# Designing a nanobody against TfdS

The target is TfdS, a helix-turn-helix transcriptional regulator from Lachnospiraceae.

Target sequence: MTLQQLKYVVTVAETGTITNAAKKLYISQPSLTNAIHELEKEMNIVIFQRTNKGIVLSREGEDFLEYARQVLEQAAILEDKYKGQDGGRTQFFLLFRGDFFTFGEKEKYPCERQGNAV

Starting nanobody: EVQLAESGGGLVEPGGSLRLSCAASGRISSDDDLGWGRQAPGKQRELVATIFSDGTTDYVDSVKGRFTISRDNAKNTVYLQMNSLKPEDTAVYYCNAQDWSGGRIGYESWGQGTQVTVSS

The two are predicted to dock like this:
């Protein structure tokens, strides 16, 4: 299991489509789907399922992503602690990437991200 | 990867009808979901009709009762019959396929689009 795999599944869940997720991640669709399949095989789960309204999370997928988001959040905290080294938390506000919380100013508003981006 | 080629677009008067066709090349699984999306000028692309592998269909409200999606698995073709066309139906129409082989999320394909213009 890799942080990249977790980032990929979270991005598909957020964008709702493989096309939009691959564009946001700047990767090919085969790279994205292969990474998801490897993660699903390793965890012995199916994360995404089809509906007549598009792609949704399975019950196991919802549970998995809840933990995946927490892992990604802790990884961002760890990076901030050591990569920033001294007072560097502002440079870890990488909303330009759109993937992780930062500590400090804006980490508590996930819905702000979806509603106010132009 | 599947490639999708749309045809059947054109200029039609209000109240008229068009039938769009989408030929798929490459491998389409019987498990794939097929559909039609459209993009009007200055608007986002929207899925307007979907036909699922079990034969069930879904439509957005603005086309329900006027548009009919169907598939011919033997010909790897999906159709959109558009009746009672209105000027607001003017858009580029795109064929869509979502791969679900093995019950797992796969590649999503869009065609190049065919223009439909409804004007008097």
């Amino acid at each position: 299991m890799t942080l990249q795999q977790l980032k990929y599944v979270v991005t598909v869940a957020e964008t709702g489509t493989i096309t939009n997720a691959a564009k946001k991640l700047y990767i090919s669709q085969p790279s994205l789907t292969n990474a998801i399949h490897e993660l699903e095989k390793e965890m012995n789960i199916v994360i995404f399922q089809r509906t007549n309204k598009g792609i949704v999370l399975s019950r196991e997928g919802e549970d998995f992503l809840e933990y995946a988001r927490q892992v990604l959040e802790q990884a961002a905290i760890l990076e901030d602690k050591y990569k920033g080294q001294d007072g560097g938390r502002t440079q870890f506000f990488l909303l330009f990437r759109g993937d992780f919380f930062t500590f400090g100013e804006k980490e508590k508003y996930p819905c702000e991200r979806q509603g106010n981006a132009v | 990867e599947v490639q999708l080629a749309e045809s059947g677009g054109g200029l039609v008067e209000p109240g008229g009808s068009l039938r769009l066709s989408c030929a798929a090349s490459g491998r389409i699984s019987s498990d794939d979901d097929l559909g039609w999306g459209r993009q009007a000028p200055g608007k986002q692309r929207e899925l307007v009709a979907t036909i699922f592998s079990d034969g069930t269909t879904d439509y957005v409200d603005s086309v329900k009762g006027r548009f009919t999606i169907s598939r011919d698995n033997a010909k790897n073709t999906v159709y959109l019959q558009m009746n009672s066309l209105k000027p607001e139906d003017t858009a580029v129409y795109y064929c869509n396929a979502q791969d679900w082989s093995g019950g797992r999320i796969g590649y999503e394909s869009w065609g190049q689009g065919t223009q439909v213009t409804v004007s008097s």

The site spans a helical face, including target I18, Q29, P30, H37 and E40, and the strands and loop from F48 to I55. Numbering is sequential along each chain, not an antibody scheme. Every structure and binding effect here is computed, not measured.

All swaps are in the nanobody. Each mutant is compared with the parent, the best design so far, and is discarded unless it ranks better.

## W to V at position 100, Y to S at 107

Problem: In CDR3, W100 lies against target F48, Q49, R50 and I55, and Y107 against target Q29 and P30. Can smaller residues serve?

Solution: The mutant ranks worse and has no reliable pose. Removing two rings probably costs buried surface.

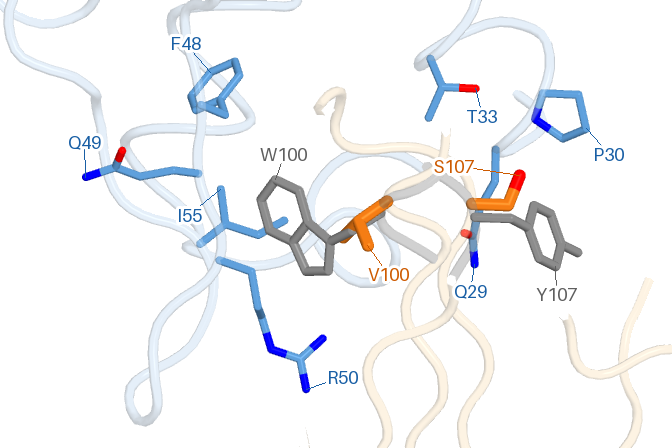
W100V and Y107S near target F48, I55 and P30, with old side chains gray, new ones orange and target residues blue. Each close-up shows one of several predicted models, with close polar atoms joined by dashes; the text goes by what most predictions agree on, which may be fewer bonds.

## S to W at position 53, Y to T at 107

Problem: S53 hydrogen-bonds to target R50, while Y107 touches target Q29 and P30. What happens when one grows and the other shrinks?

Solution: The pair is predicted to improve binding and is carried forward. W53 rests on target R50 and T51, and T107 keeps both neighbours. Binder F52 gains target K53 and G54, though binder D33 loses its salt bridge to R50. Tryptophan's broad face may suit the flat arginine group.

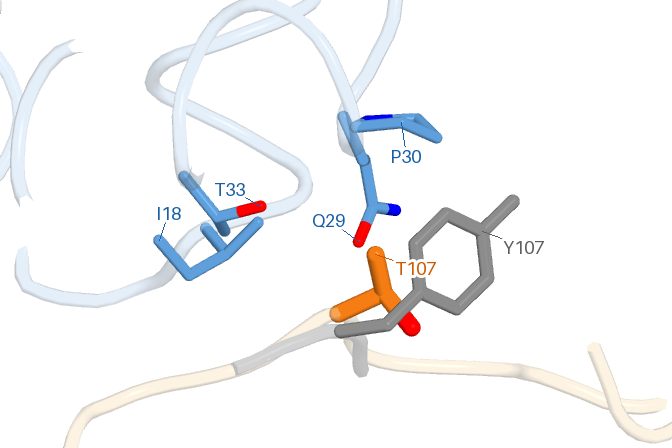
Y107T beside target Q29 and P30.

## F to H at position 52, W to T at 53, T to W at 107

Problem: F52 and W53 together cover target R50 through G54, and T107 meets target Q29 and P30. Can bulk move from CDR2 to CDR3?

Solution: This mutant ranks far worse, with no dependable placement. Reduced cover of the target loop or crowding at binder position 107 could be responsible.

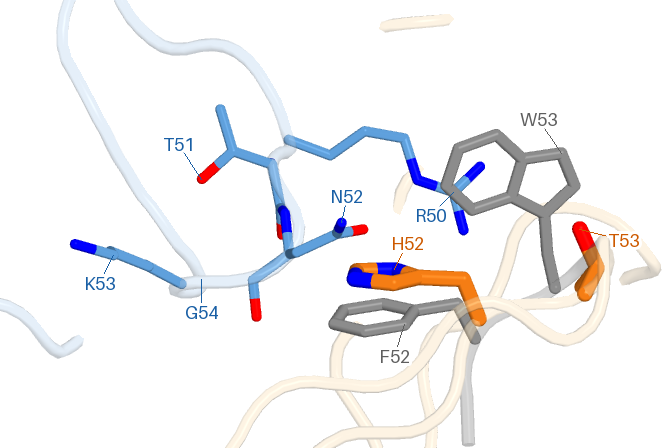
F52H and W53T along target R50 through G54.

## D to Y at position 32, S to E at 101

Problem: Neither D32 nor S101 touches the target steadily. Does changing them matter?

Solution: The mutant is predicted to bind far better and becomes the parent. E101 leans on target H37. The backbones of binder S30 and Y32 hydrogen-bond to target R50, replacing that of D31, and D33 regains its salt bridge. Binder D54 also bonds to target N52. CDR1 may be better seated, but neither swap is tested alone.

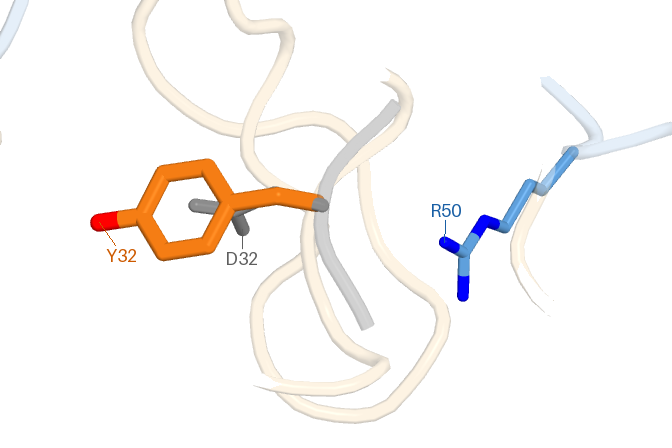
D32Y beside target R50.

## W to S at position 53, I to V at 105, T to Y at 107

Problem: W53 covers target R50, T51 and N52; I105 nestles against target I18, F48 and I55; T107 meets target Q29 and P30. How do two reversions and a trim fare?

Solution: They rank far worse. V105 and Y107 keep those partners, with V105 adding target I36, but S53 only grazes R50. Binder S30 and Y32 lose their bonds to R50, although D31 gains a salt bridge. Tryptophan may help support that network.

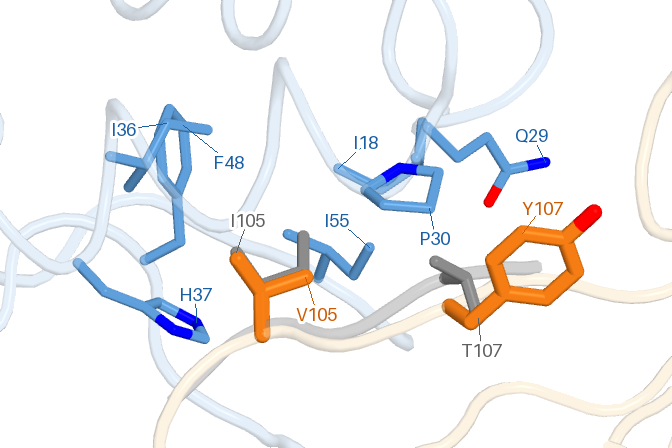
I105V and T107Y near target I18, P30, F48 and I55.

## D to L at position 31, D to Q at 33, E to K at 101

Problem: D31 brushes target R50, D33 forms a salt bridge with it, and E101 touches target H37. Are these acids replaceable?

Solution: The swaps are predicted to impair binding greatly, leaving the pose uncertain. Glutamine cannot form a salt bridge, and the added positive charge may suit this site poorly.

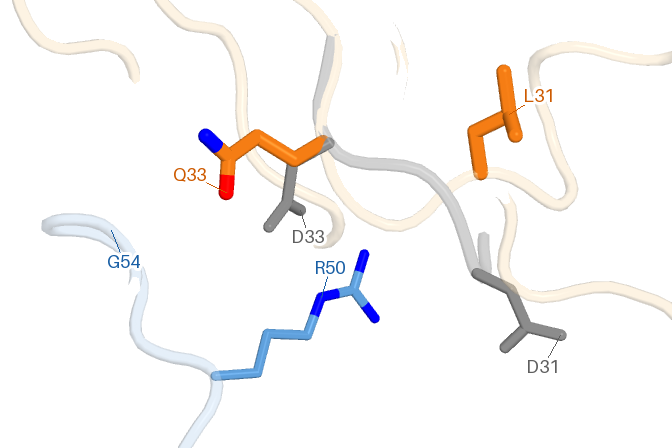
D33Q and D31L near target R50, overlaid on the parent's pose.

## F to Y at position 52, T to Y at 107

Problem: F52 lies along target N52, K53 and G54, and T107 against target Q29 and P30. What do two tyrosines bring?

Solution: The mutant ranks worse. Both keep their partners, and Y52 adds a hydrogen bond to the target G54 backbone. These contacts do not explain the decline.

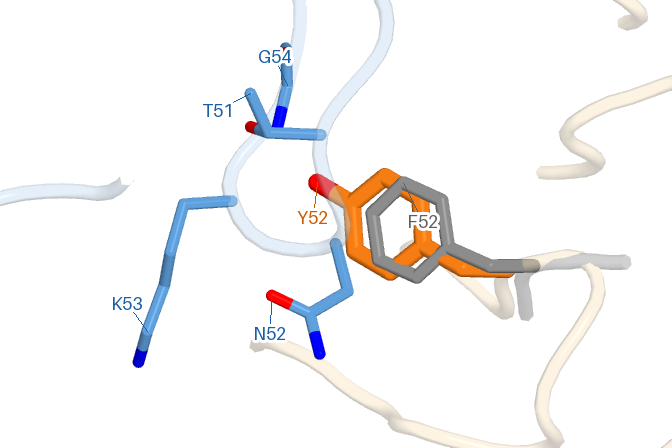
F52Y beside target N52, K53 and G54.

## R to G at position 104, T to Y at 107

Problem: R104 touches target H37, forms a salt bridge with E40 and bonds to the I45 backbone. T107 meets target Q29 and P30. How does this pair fare?

Solution: It is predicted to bind far worse, and no clear pose emerges. Glycine has no side chain to reach E40, a likely cost, though tyrosine may contribute.

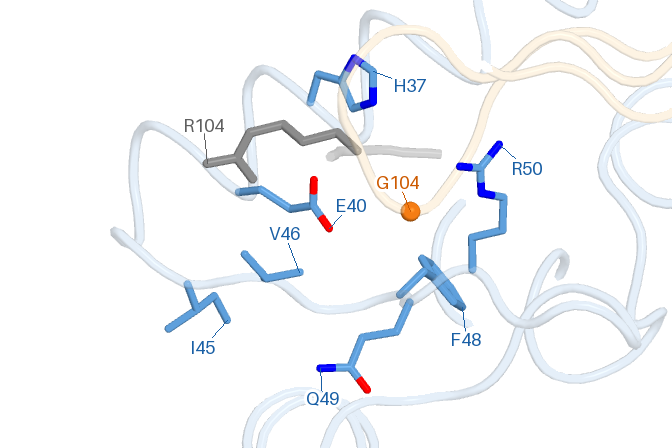
R104G near target H37, E40 and I45.

## F to Q at position 52, W to D at 100, R to K at 104

Problem: F52 covers target N52 through G54, W100 covers target F48 through R50 and I55, and R104 pairs with target E40. Can these polar replacements serve?

Solution: The mutant ranks far worse and cannot be placed with confidence. Lysine preserves the charge, but two rings are gone, and aspartate probably suits the nonpolar patch badly.

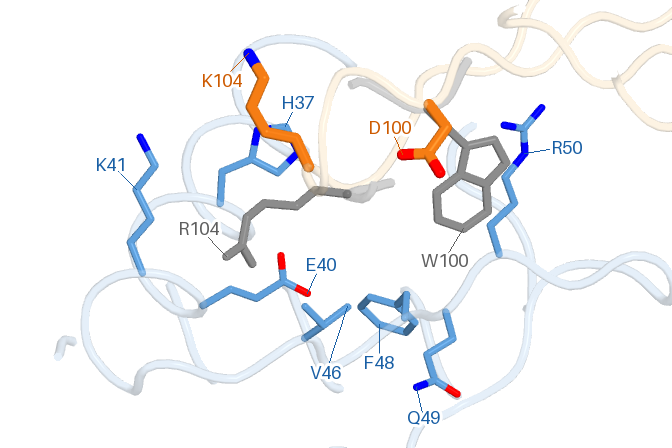
R104K and W100D near target E40 and F48, overlaid on the parent's pose.

## T to A at position 107, E to L at 108

Problem: T107 touches target Q29 and P30, while E108 hydrogen-bonds to target T19 and Q29. Would nonpolar residues fit?

Solution: Predicted binding is far worse, with no trustworthy pose. Leucine's side chain cannot accept hydrogen bonds from T19, which may explain the loss.

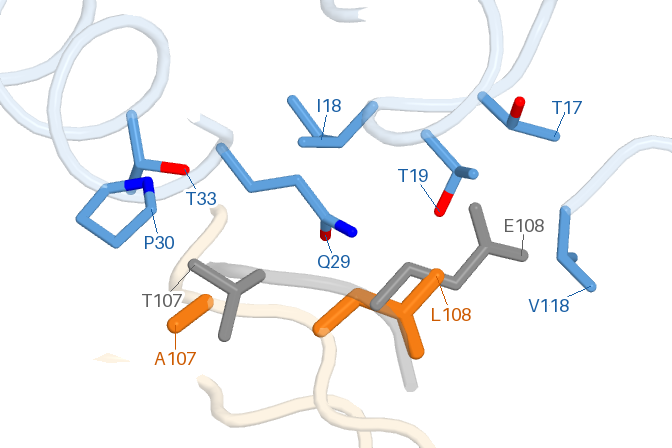
E108L and T107A near target T19, Q29 and P30.

## F to Y at position 52, N to W at 96, T to V at 107

Problem: F52 lines target N52 through G54, N96 has no steady contact, and T107 meets target Q29 and P30. What does this combination do?

Solution: It ranks better and becomes the parent. Y52 bonds to the target G54 backbone, V107 keeps both partners, and W96 makes no steady contact. Binder E108 gains a bond to the target I18 backbone, while binder W110 loses one to T19. Y52 also appeared in a mutant that ranked worse, so the difference lies at binder position 96, 107 or both. Valine may suit the nonpolar proline ring.

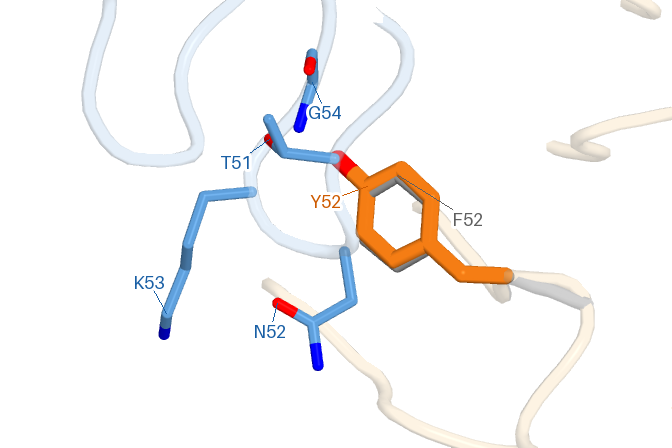
F52Y beside target N52 through G54, with the old binder overlaid on the new pose.

## S to L at position 30, D to H at 31, Y to N at 32

Problem: S30 and Y32 bond to target R50 through their backbones, and D31 skims it. Do their side chains matter?

Solution: The mutant ranks far worse, and its pose is unresolved. These side chains may shape the loop that presents those backbone atoms.

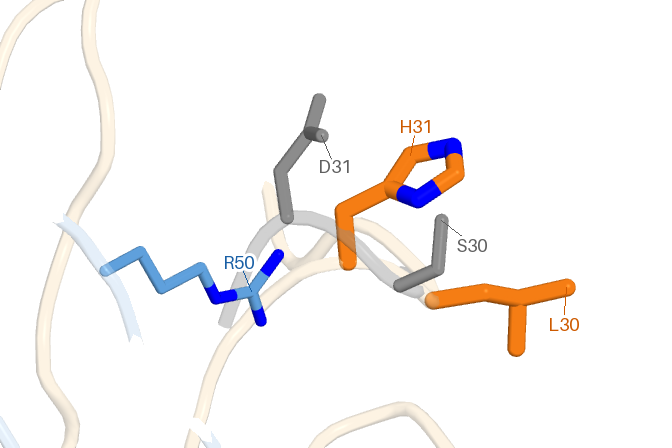
D31H and S30L near target R50, overlaid on the parent's pose.

## D to T at position 31, D to E at 54, R to W at 104

Problem: D31 lightly touches target R50, D54 hydrogen-bonds to target N52, and R104 engages target H37, E40 and I45. What follows from changing all three?

Solution: The swaps are predicted to impair binding severely, and no convincing pose results. Tryptophan cannot pair with E40's charge, and glutamate may overreach N52.

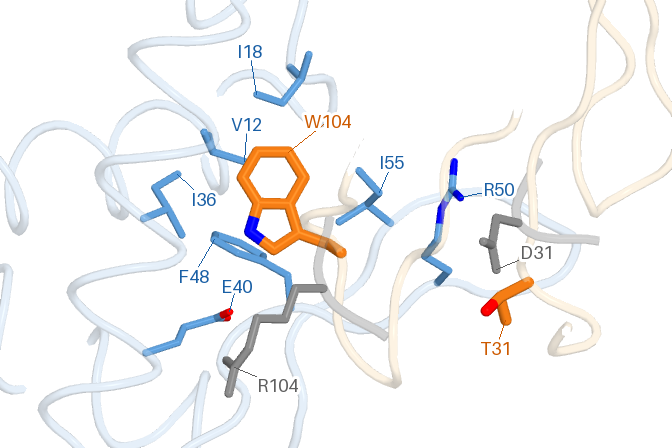
R104W and D31T with target E40, F48 and R50.

## S to L at position 30, Y to F at 32, D to S at 58

Problem: S30 and Y32 make backbone bonds to target R50, while D58 has no steady partner. How does this set compare?

Solution: It ranks worse. L30 keeps its bond and S58 still lacks a partner, but F32 only brushes R50. The tyrosine hydroxyl may help position the loop.

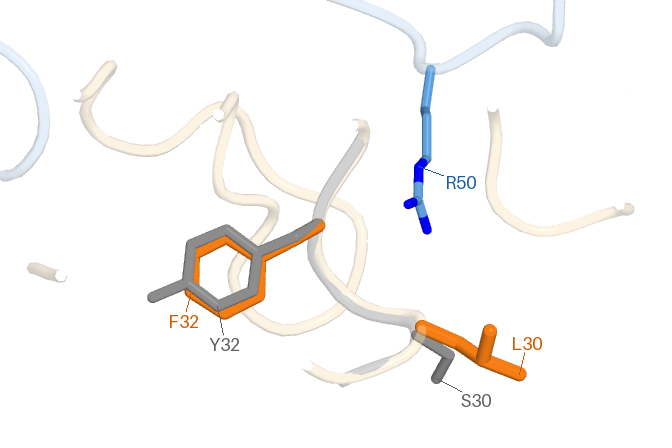
S30L and Y32F beside target R50.

## D to H at position 33, Y to F at 52, E to L at 108

Problem: D33 pairs with target R50, Y52 bonds to target G54, and E108 bonds to target I18, T19 and Q29. Can less polar residues substitute?

Solution: The mutant is predicted to bind far worse, with its placement in doubt. Earlier parents carried F52, so the lost acids are the likelier cause.

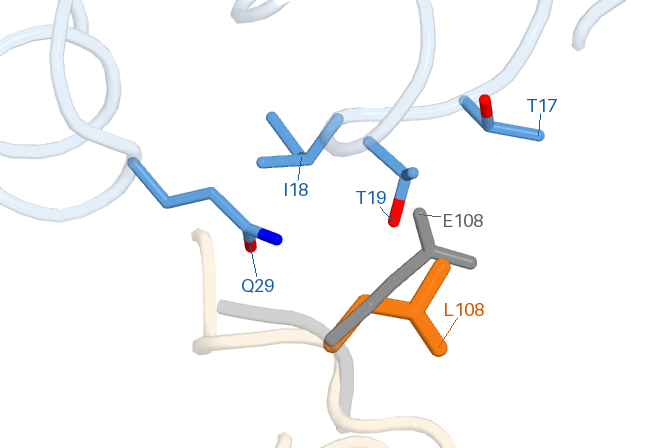
E108L near target I18, T19 and Q29, overlaid on the parent's pose.

## W to S at position 53, I to V at 105

Problem: W53 rests on target R50 through N52, and I105 on target I18, F48 and I55. What happens when both shrink and V107 stays?

Solution: The mutant ranks far worse. V105 keeps its partners, but S53 hardly reaches R50. Binder S30 and Y32 again lose their bonds to R50 as D31 gains a salt bridge. This points toward the missing tryptophan, although the two swaps are never separated.

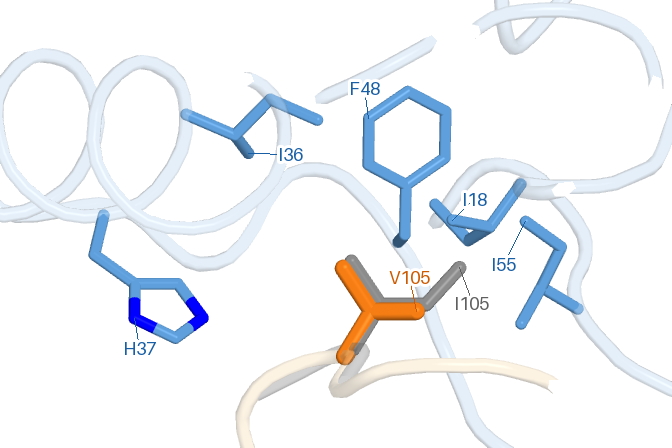
I105V among target I18, F48 and I55.

## Y to H at position 52, Q to M at 98, G to T at 106

Problem: Y52 lines target N52 through G54, Q98 touches target I55, and G106 grazes target I18 and T33. How are these swaps received?

Solution: Predicted binding is far worse, and no pose is reliable. Histidine may fall short of G54, or threonine may strain a turn that needs glycine.

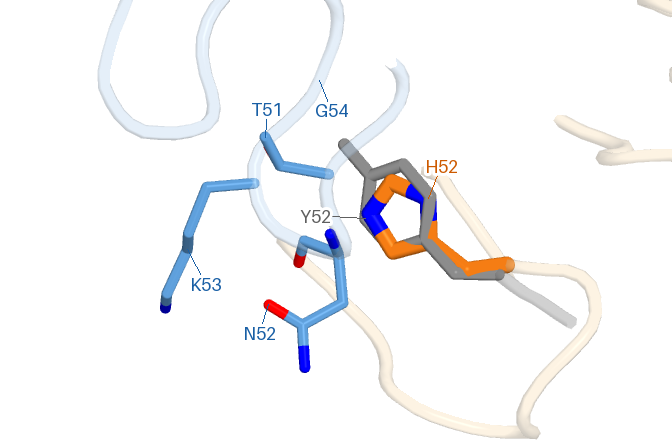
Y52H beside target N52 through G54, overlaid on the parent's pose.

## D to Y at position 31, D to N at 54

Problem: D31 makes slight contact with target R50, and D54 hydrogen-bonds to target N52. Can both become neutral?

Solution: The mutant ranks far worse, without a credible pose. Negative charge may help near target R50 and K53, or tyrosine may crowd CDR1.

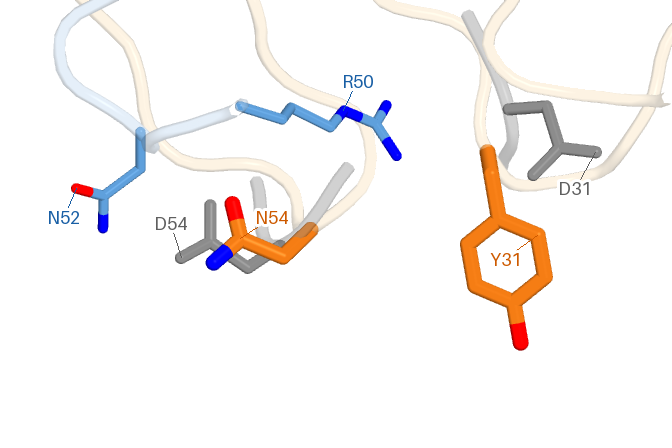
D54N and D31Y near target N52 and R50, overlaid on the parent's pose.

## The best design and what the target favors

The best design carries Y32, Y52, W53, W96, E101 and V107. It ranks far better than the start, and its predicted interface is confident.

Final sequence: EVQLAESGGGLVEPGGSLRLSCAASGRISSDYDLGWGRQAPGKQRELVATIYWDGTTDYVDSVKGRFTISRDNAKNTVYLQMNSLKPEDTAVYYCWAQDWEGGRIGVESWGQGTQVTVSS

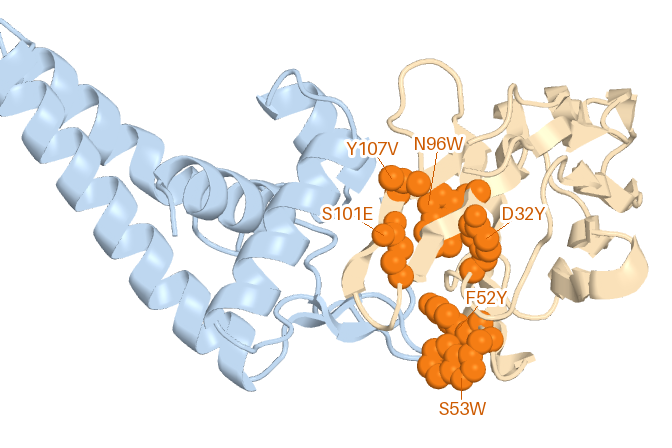
The final complex, with target pale blue, binder pale orange and changed side chains as orange spheres.

Because swaps came in groups, individual preferences are inferences. Around target R50, the predictions favor an acid at binder position 33, backbone bonds from S30 and Y32, and tryptophan at 53. Along target N52 through G54, they favor tyrosine or phenylalanine at binder position 52 and aspartate at 54.

In CDR3, they favor nonpolar W100 and I105 over target F48 and I55, E101 beside target H37, and R104 opposite target E40. Compact valine or threonine at binder position 107 suits target P30, and E108 supplies hydrogen-bond acceptors for target I18 and T19.

The predictions argue against shrinking the interface tryptophans, neutralizing the binder's acids near the target, replacing R104, or putting a large ring at 107.